The target is a DNA-binding protein from an Actinomycetota bacterium, possibly just one domain of it.

Target sequence: MRRRGTEVADTRPALLCGGEPVAIAEVLPRRRVVVLGQVTHMRARPTDGIPSLAVTISDGTGAVTAVWTGRRAIGGITLGRRLAVEGVGRLVGDRLEFTNPSYELQP

Starting nanobody, numbered sequentially along the chain: EVQLVESGGGLVQAGGSLGLSCSASGLISRLIIMGWYRQAPGKQREFVARILSSGIAAYADTVKGRFTISRDNAKNTVYLQMNSLKPEDTAVYYCSSVNENDDEYWGQGTLVTVSS

Computed backbone of the complex, before any changes:
Amino acid sequence: MRRRGTEVADTRPALLCGGEPVAIAEVLPRRRVVVLGQVTHMRARPTDGIPSLAVTISDGTGAVTAVWTGRRAIGGITLGRRLAVEGVGRLVGDRLEFTNPSYELQP
Amino acid sequence: EVQLVESGGGLVQAGGSLGLSCSASGLISRLIIMGWYRQAPGKQREFVARILSSGIAAYADTVKGRFTISRDNAKNTVYLQMNSLKPEDTAVYYCSSVNENDDEYWGQGTLVTVSS
């Protein structure tokens, strides 16, 4: 689920658990966190024969990858978009990866 | 079982320098992230710096330009060079690491006291 389709008033949605984003460099695996960054890369990927969308976001301190299974695109998620994600990450190589995290599009 | 042992803590005057090291032993899996956190009395533990096995480092804003993290992958050792120390840097410094299986390890900590 994406964000709220509400007024342009700066009301943070309830989707973000715990409130404030954590800098990507500080994120550890197996902890529920919120991160905020810009989409720097997108790729549709095979995952056990089910399509997936892999989205890389960066906040200038590091980068993480969010993967959504069952789709090749998500409306509003495009290169350069500011995107918040909430979830629990795992290391894939030396980068954290979030599977099917909650997300919110940012202006 | 992985053990992290810090060394190098002590008393130093403001403006001085101190080097910390942390060695990991008992490894079966490769360490991906090594880093330092600190906790001052009455405060929550806070991030200081981390360095990836690739050598890419990141720092908390409060220490940028004064602290330098480095690692020796062959020795499974991480270092923290602390320069221009301030009384606000007084804390117990904890070494941390994350292996390729997301297992997290912590040292017992080493006390750094910066006197004015």

All structures and changes in binding described here came from computation, not measurement.

The first mutant combined L52F and A58G in the binder's CDR2. L52 had packed against target D94, while A58 only grazed target A25 and T61. The pair ranked better and became the working design. F52 kept the D94 contact and also reached target L96, and G58 remained peripheral. Elsewhere, binder I33 gained packing on target L91, binder R50 a hydrogen bond to target A25's backbone, and binder D102 a backbone hydrogen bond to target R30. The larger ring may have covered more hydrophobic surface, though neither mutation was tested alone.

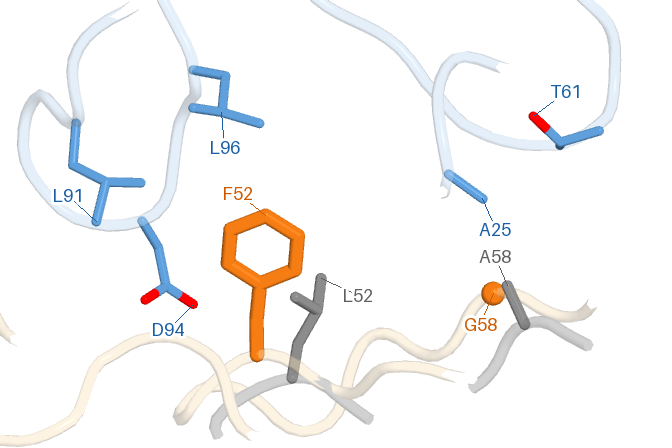
L52F and A58G near target A25, T61, L91, D94 and L96, with old side chains gray, new ones orange and target residues blue. Only one of the repeated predictions is pictured each time, with dashes for its possible hydrogen bonds; the text follows the consensus of the predictions, so the two can differ.

I32L in CDR1 came with S53E in CDR2. Binder I32 had rested against target L91 and D94, and S53 had hydrogen-bonded to that same aspartate. Together they were predicted to be very damaging, and no reliable binding pose emerged. A glutamate beside D94 would bring like charges together, and leucine's different branching may also have fitted poorly.

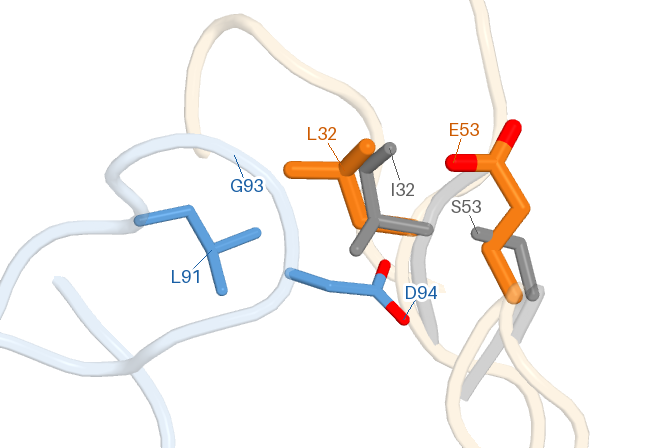
I32L and S53E, overlaid on the earlier pose, with target L91, G93 and D94.

I56D changed a CDR2 residue that had no lasting contact with the target. It was predicted to be helpful and joined the working design. The aspartate made no lasting contact either, so the contacts did not explain the gain.

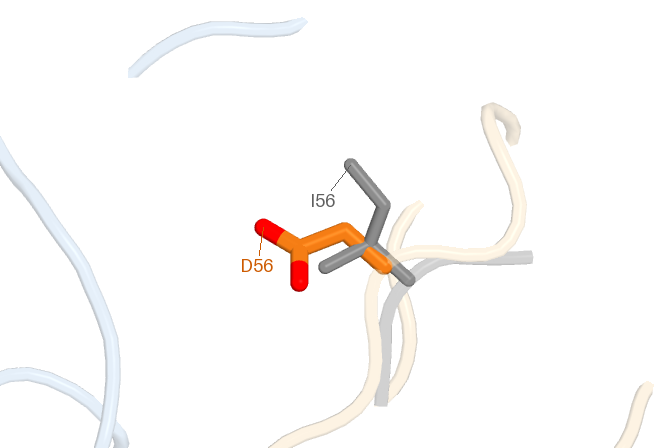
I56D, with no target residue close enough to draw.

In CDR3, V98M and E104Q replaced a valine lying against target P29 and L91 and a glutamate salt-bridged to target R31. This mutant ranked far worse, and its placement on the target was uncertain. Glutamine gave up the charge that complemented the arginine, while methionine may have been too long for the valine's space. Either could have been responsible.

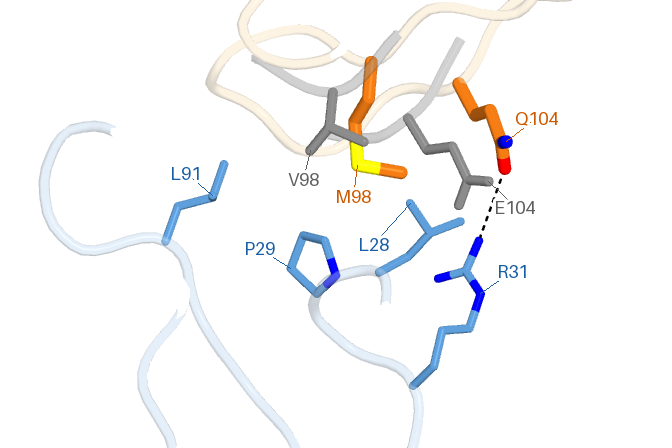
V98M and E104Q with target L28, P29, R31 and L91.

N99L altered a CDR3 residue that only brushed target L91. The prediction was that it was harmless but no improvement, so it was not kept. Leucine stayed just as marginal, and binder D102 lost its backbone hydrogen bond to target R30. Extra hydrophobicity apparently offered little where the side chain hardly reached the target.

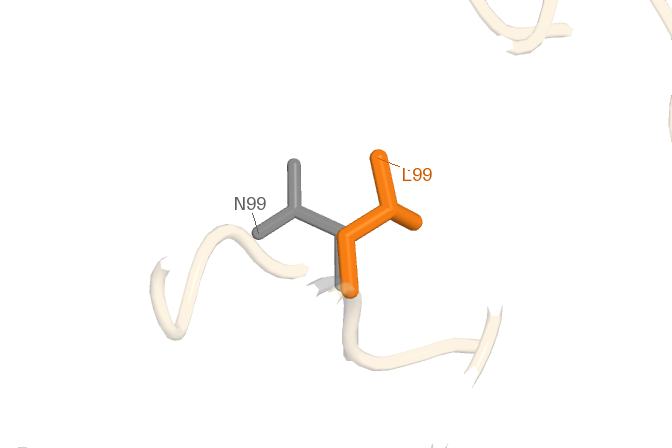
N99L, with no target residue within drawing range.

I33F enlarged a CDR1 side chain that packed against target L91. On its own it was predicted to be severely harmful, leaving no dependable pose. The rigid aromatic ring probably needed more room than the isoleucine had occupied.

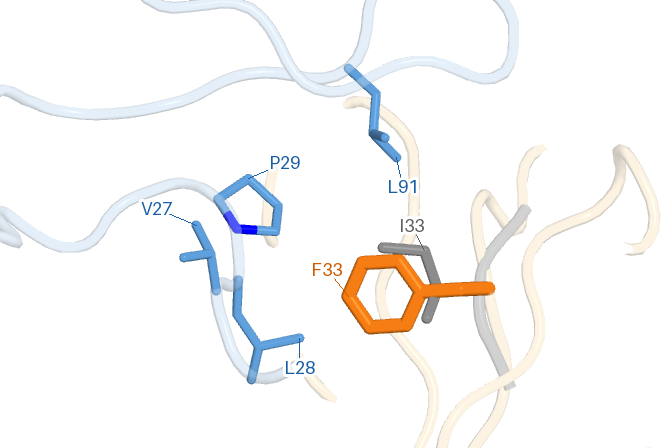
I33F, overlaid on the earlier pose, with target V27, L28, P29 and L91.

Two lysines went in together, S54K in CDR2 and D103K in CDR3. Binder S54 had made glancing contact with target D94, and D103 had formed a salt bridge with target R30. The mutant ranked about level with the working design and was set aside. K54 packed against D94 and formed a salt bridge with it, whereas K103 had no stable contact. One ion pair may have compensated for the other, or both may have mattered little.

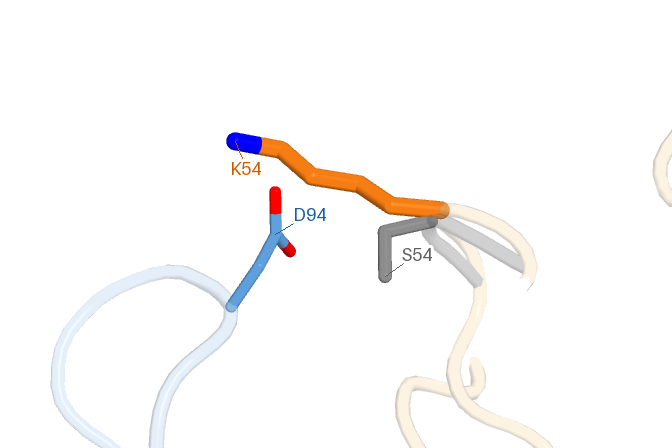
S54K beside target D94.

R50I in CDR2 was paired with V98D in CDR3. Binder R50 had packed on target A25 and hydrogen-bonded to its backbone, and V98 had sat against target P29 and L91. The result ranked much worse, without a credible pose. Isoleucine's side chain could not supply the hydrogen bond, and aspartate put a charge against a nonpolar patch, so both were plausible causes.

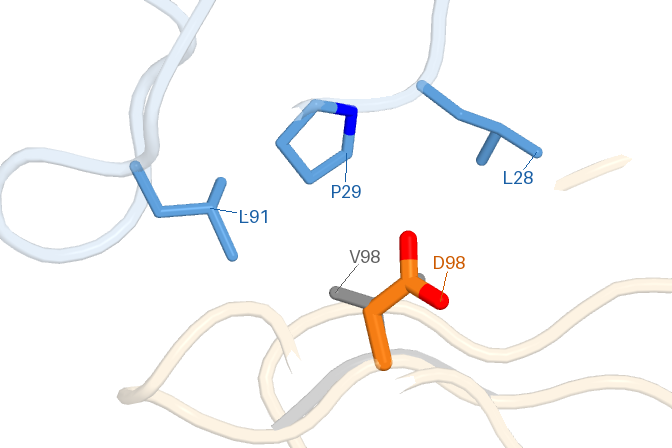
V98D, overlaid on the earlier pose, with target L28, P29 and L91.

The next mutant carried R50Y and D103E, changing the binder's arginine at target A25 and its aspartate at target R30. It was predicted to be highly damaging, and the complex could not be modelled with confidence. Because D103E preserved the charge, the tyrosine seemed the likelier cause, though this pair could not establish that.

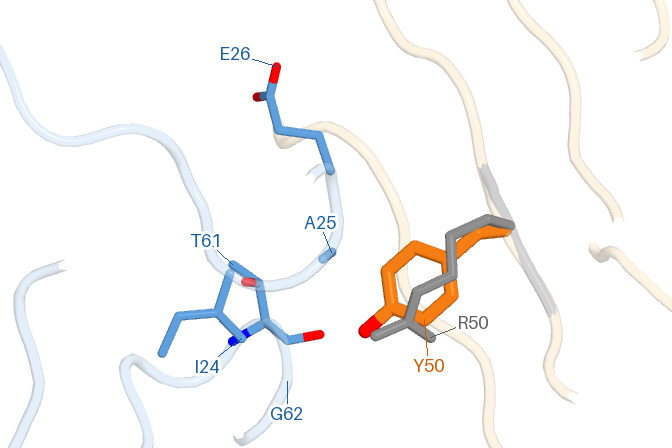
R50Y, overlaid on the earlier pose, with target I24, A25, E26, T61 and G62.

A57F in CDR2 accompanied D102E in CDR3. Binder A57 had skimmed target T61. D102 had packed against target P29, R30 and R90, with a backbone hydrogen bond to R30 and another hydrogen bond to L91's backbone. The combination was predicted to be tolerated, with no real gain, and was not adopted.

F57 stayed peripheral. E102 formed salt bridges with target R30 and R90, added packing on L91 and kept the bond to its backbone, though not the backbone bond to R30. Binder R50 gained hydrogen bonds to the backbones of target I24 and V27. Against that, binder I33 lost its packing on L91, F52 its packing on D94, and D103 its salt bridge. The gains and losses may have cancelled.

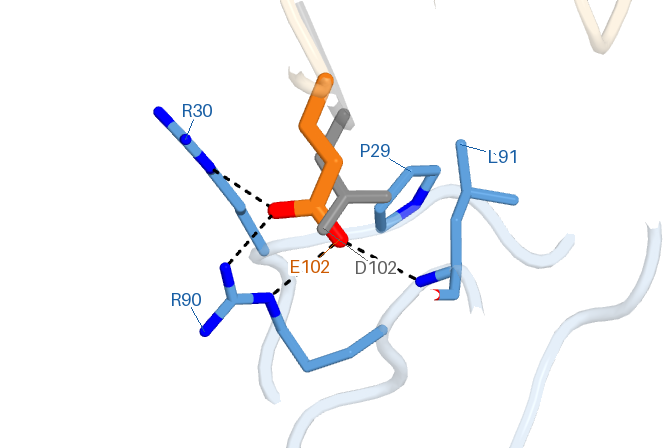
D102E among target P29, R30, R90 and L91.

R50Y was then made alone, again replacing the side chain that lay on target A25 and bonded to its backbone. It ranked far below the working design and yielded no trustworthy pose. Tyrosine alone was therefore enough for a large predicted loss, probably because a stiff ring could not reproduce arginine's flexible reach and charged hydrogen-bond donors.

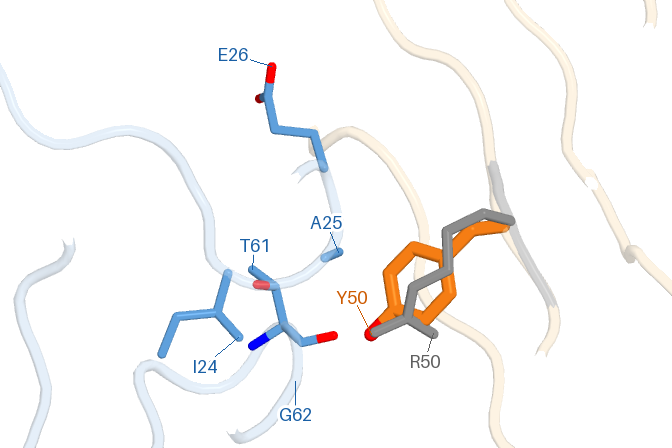
R50Y alone, overlaid on the earlier pose, near target I24, A25, E26, T61 and G62.

D103E and E104R changed adjacent CDR3 acids, which had formed salt bridges with target R30 and R31, respectively. The pair was predicted to be very harmful, with no well-defined pose. Placing an arginine opposite R31 would turn attraction into repulsion. That was the likelier explanation, since position 103 had accepted even lysine in another mutant, but E104R was not isolated.

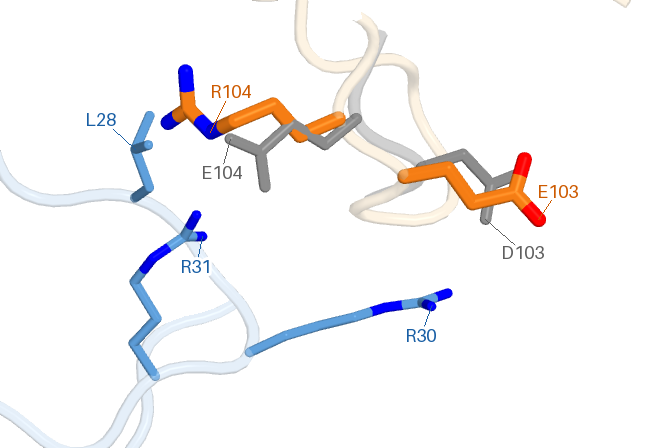
D103E and E104R, overlaid on the earlier pose, with target L28, R30 and R31.

D102W replaced the CDR3 aspartate that sat among target P29, R30 and R90 and bonded to L91's backbone. This single mutation ranked far worse, and no convincing pose was found. Tryptophan was probably too bulky, and it lacked the carboxylate that let both aspartate and glutamate suit this arginine-flanked site.

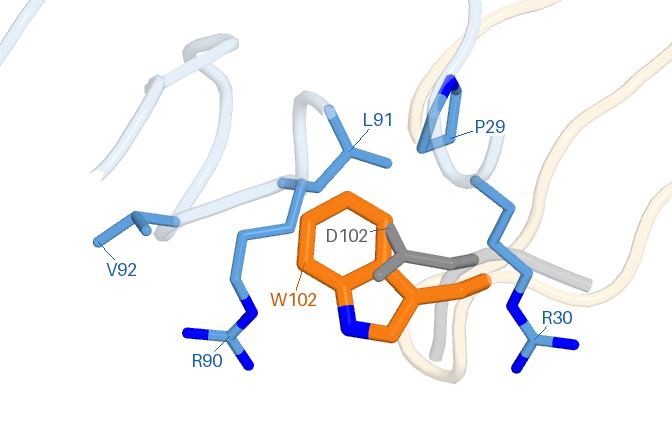
D102W, overlaid on the earlier pose, with target P29, R30, R90, L91 and V92.

Another CDR2 mutant joined R50F to A57Q, replacing the arginine bonded to target A25 and the alanine at the fringe of target T61. Predictions marked it as strongly damaging and gave no settled pose. Position 57 had accommodated phenylalanine earlier, so suspicion fell mainly on the loss of arginine's hydrogen bonding.

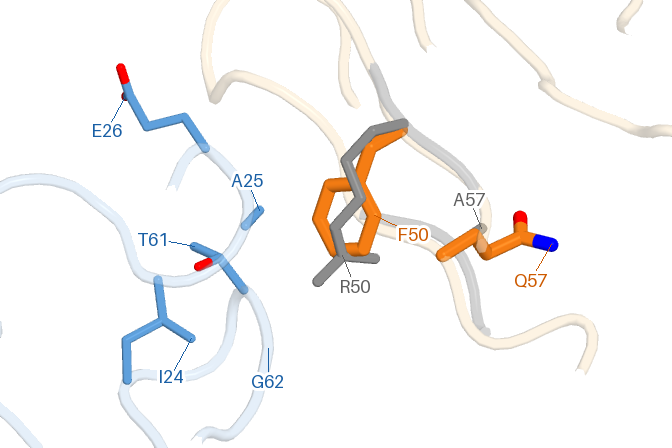
R50F and A57Q, overlaid on the earlier pose, with target I24, A25, E26, T61 and G62.

I32F and R50L changed the binder's contacts with target L91 and D94 in CDR1 and with target A25 in CDR2. The mutant ranked much worse and could not be placed reliably. Leucine offered packing but no side-chain hydrogen bond, and phenylalanine may have crowded L91. Their effects could not be separated.

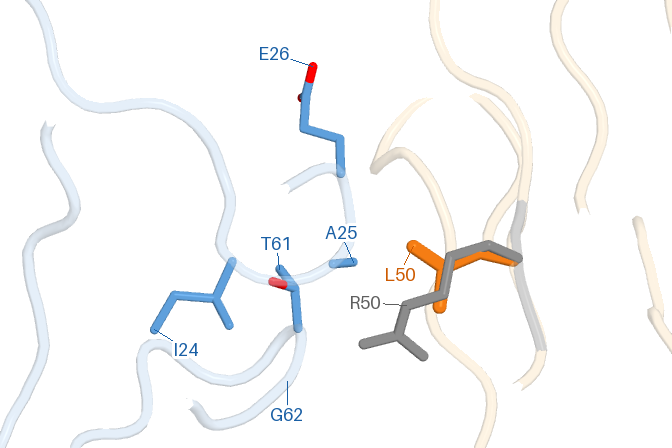
R50L, overlaid on the earlier pose, with target I24, A25, E26, T61 and G62.

R50L was also combined with S54E, altering the arginine on target A25 and the serine at the edge of target D94. A large harmful effect was predicted, again without a secure pose. Besides removing the arginine, this mutant put an acid near D94, where repulsion may have added to the cost.

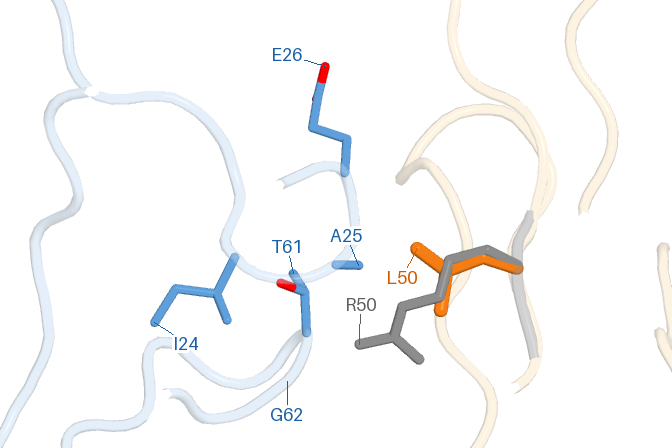
R50L, overlaid on the earlier pose, near target I24, A25, E26, T61 and G62.

F52M in CDR2 was tried with D102E in CDR3. Binder F52 had packed on target D94 and L96, while D102 had contacted target P29, R30, R90 and L91's backbone. The pair was predicted to be advantageous and became the working design. M52 only grazed D94. E102 again bridged both target arginines, packed on L91 and bonded to its backbone. Binder I33 lost its L91 packing, and binder N101 and D103 lost their bonds to target R30. Glutamate's extra reach may have helped, but D102E had brought no gain alongside A57F, so it could not take sole credit.

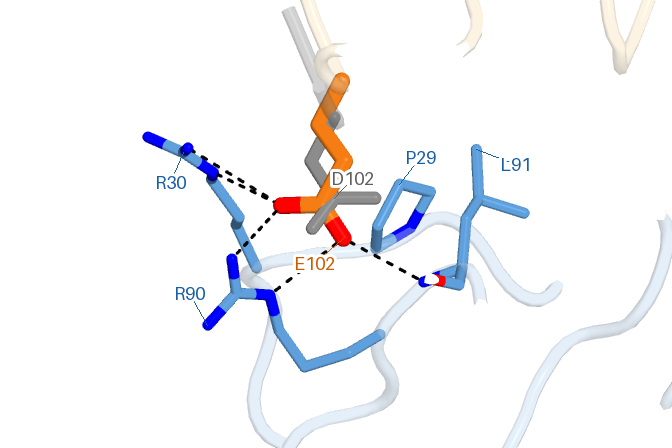
D102E with target P29, R30, R90 and L91.

That mutant was the best overall, differing from the start by L52M, I56D, A58G and D102E. It ranked far better than the starting nanobody, and its interface was predicted with confidence.

Final sequence: EVQLVESGGGLVQAGGSLGLSCSASGLISRLIIMGWYRQAPGKQREFVARIMSSGDAGYADTVKGRFTISRDNAKNTVYLQMNSLKPEDTAVYYCSSVNENEDEYWGQGTLVTVSS

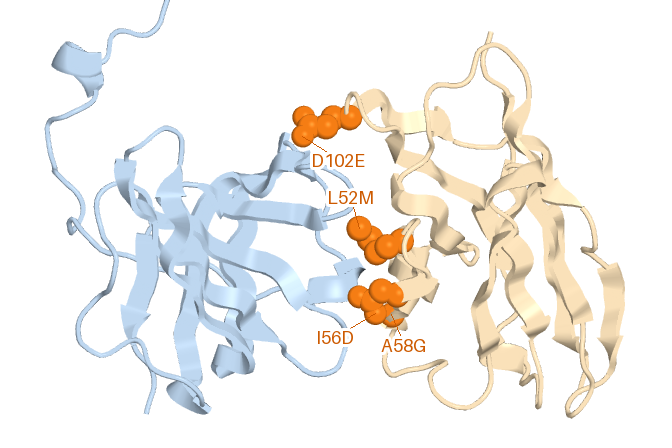
The whole final complex, with the target pale blue, the binder pale orange and side chains that differ from the start as orange spheres.

On this target, the predictions favor acidic CDR3 side chains facing the arginines: binder E102 between target R30 and R90, and binder E104 at target R31. The salt bridge from binder position 103 appeared dispensable. They also favor binder R50 hydrogen-bonded to target A25's backbone, alongside framework F47 packed on target A25 and E26. Every mutant lacking R50 ranked far worse, although only tyrosine was tested alone.

The nonpolar patch at target P29 and L91 appears to suit compact aliphatic residues, as in binder I32, I33 and V98. Target D94 is best met by hydrogen-bond donors or positive charge, supplied in the final model by binder S53 and a salt bridge from the binder's own R30. Binder positions 52, 57 and 99 left more freedom. The predictions argue against aromatic bulk at binder positions 33, 50 and 102 and, less directly because those mutations came in pairs, against acids near target D94, charge at binder position 98 and loss of the acid at 104.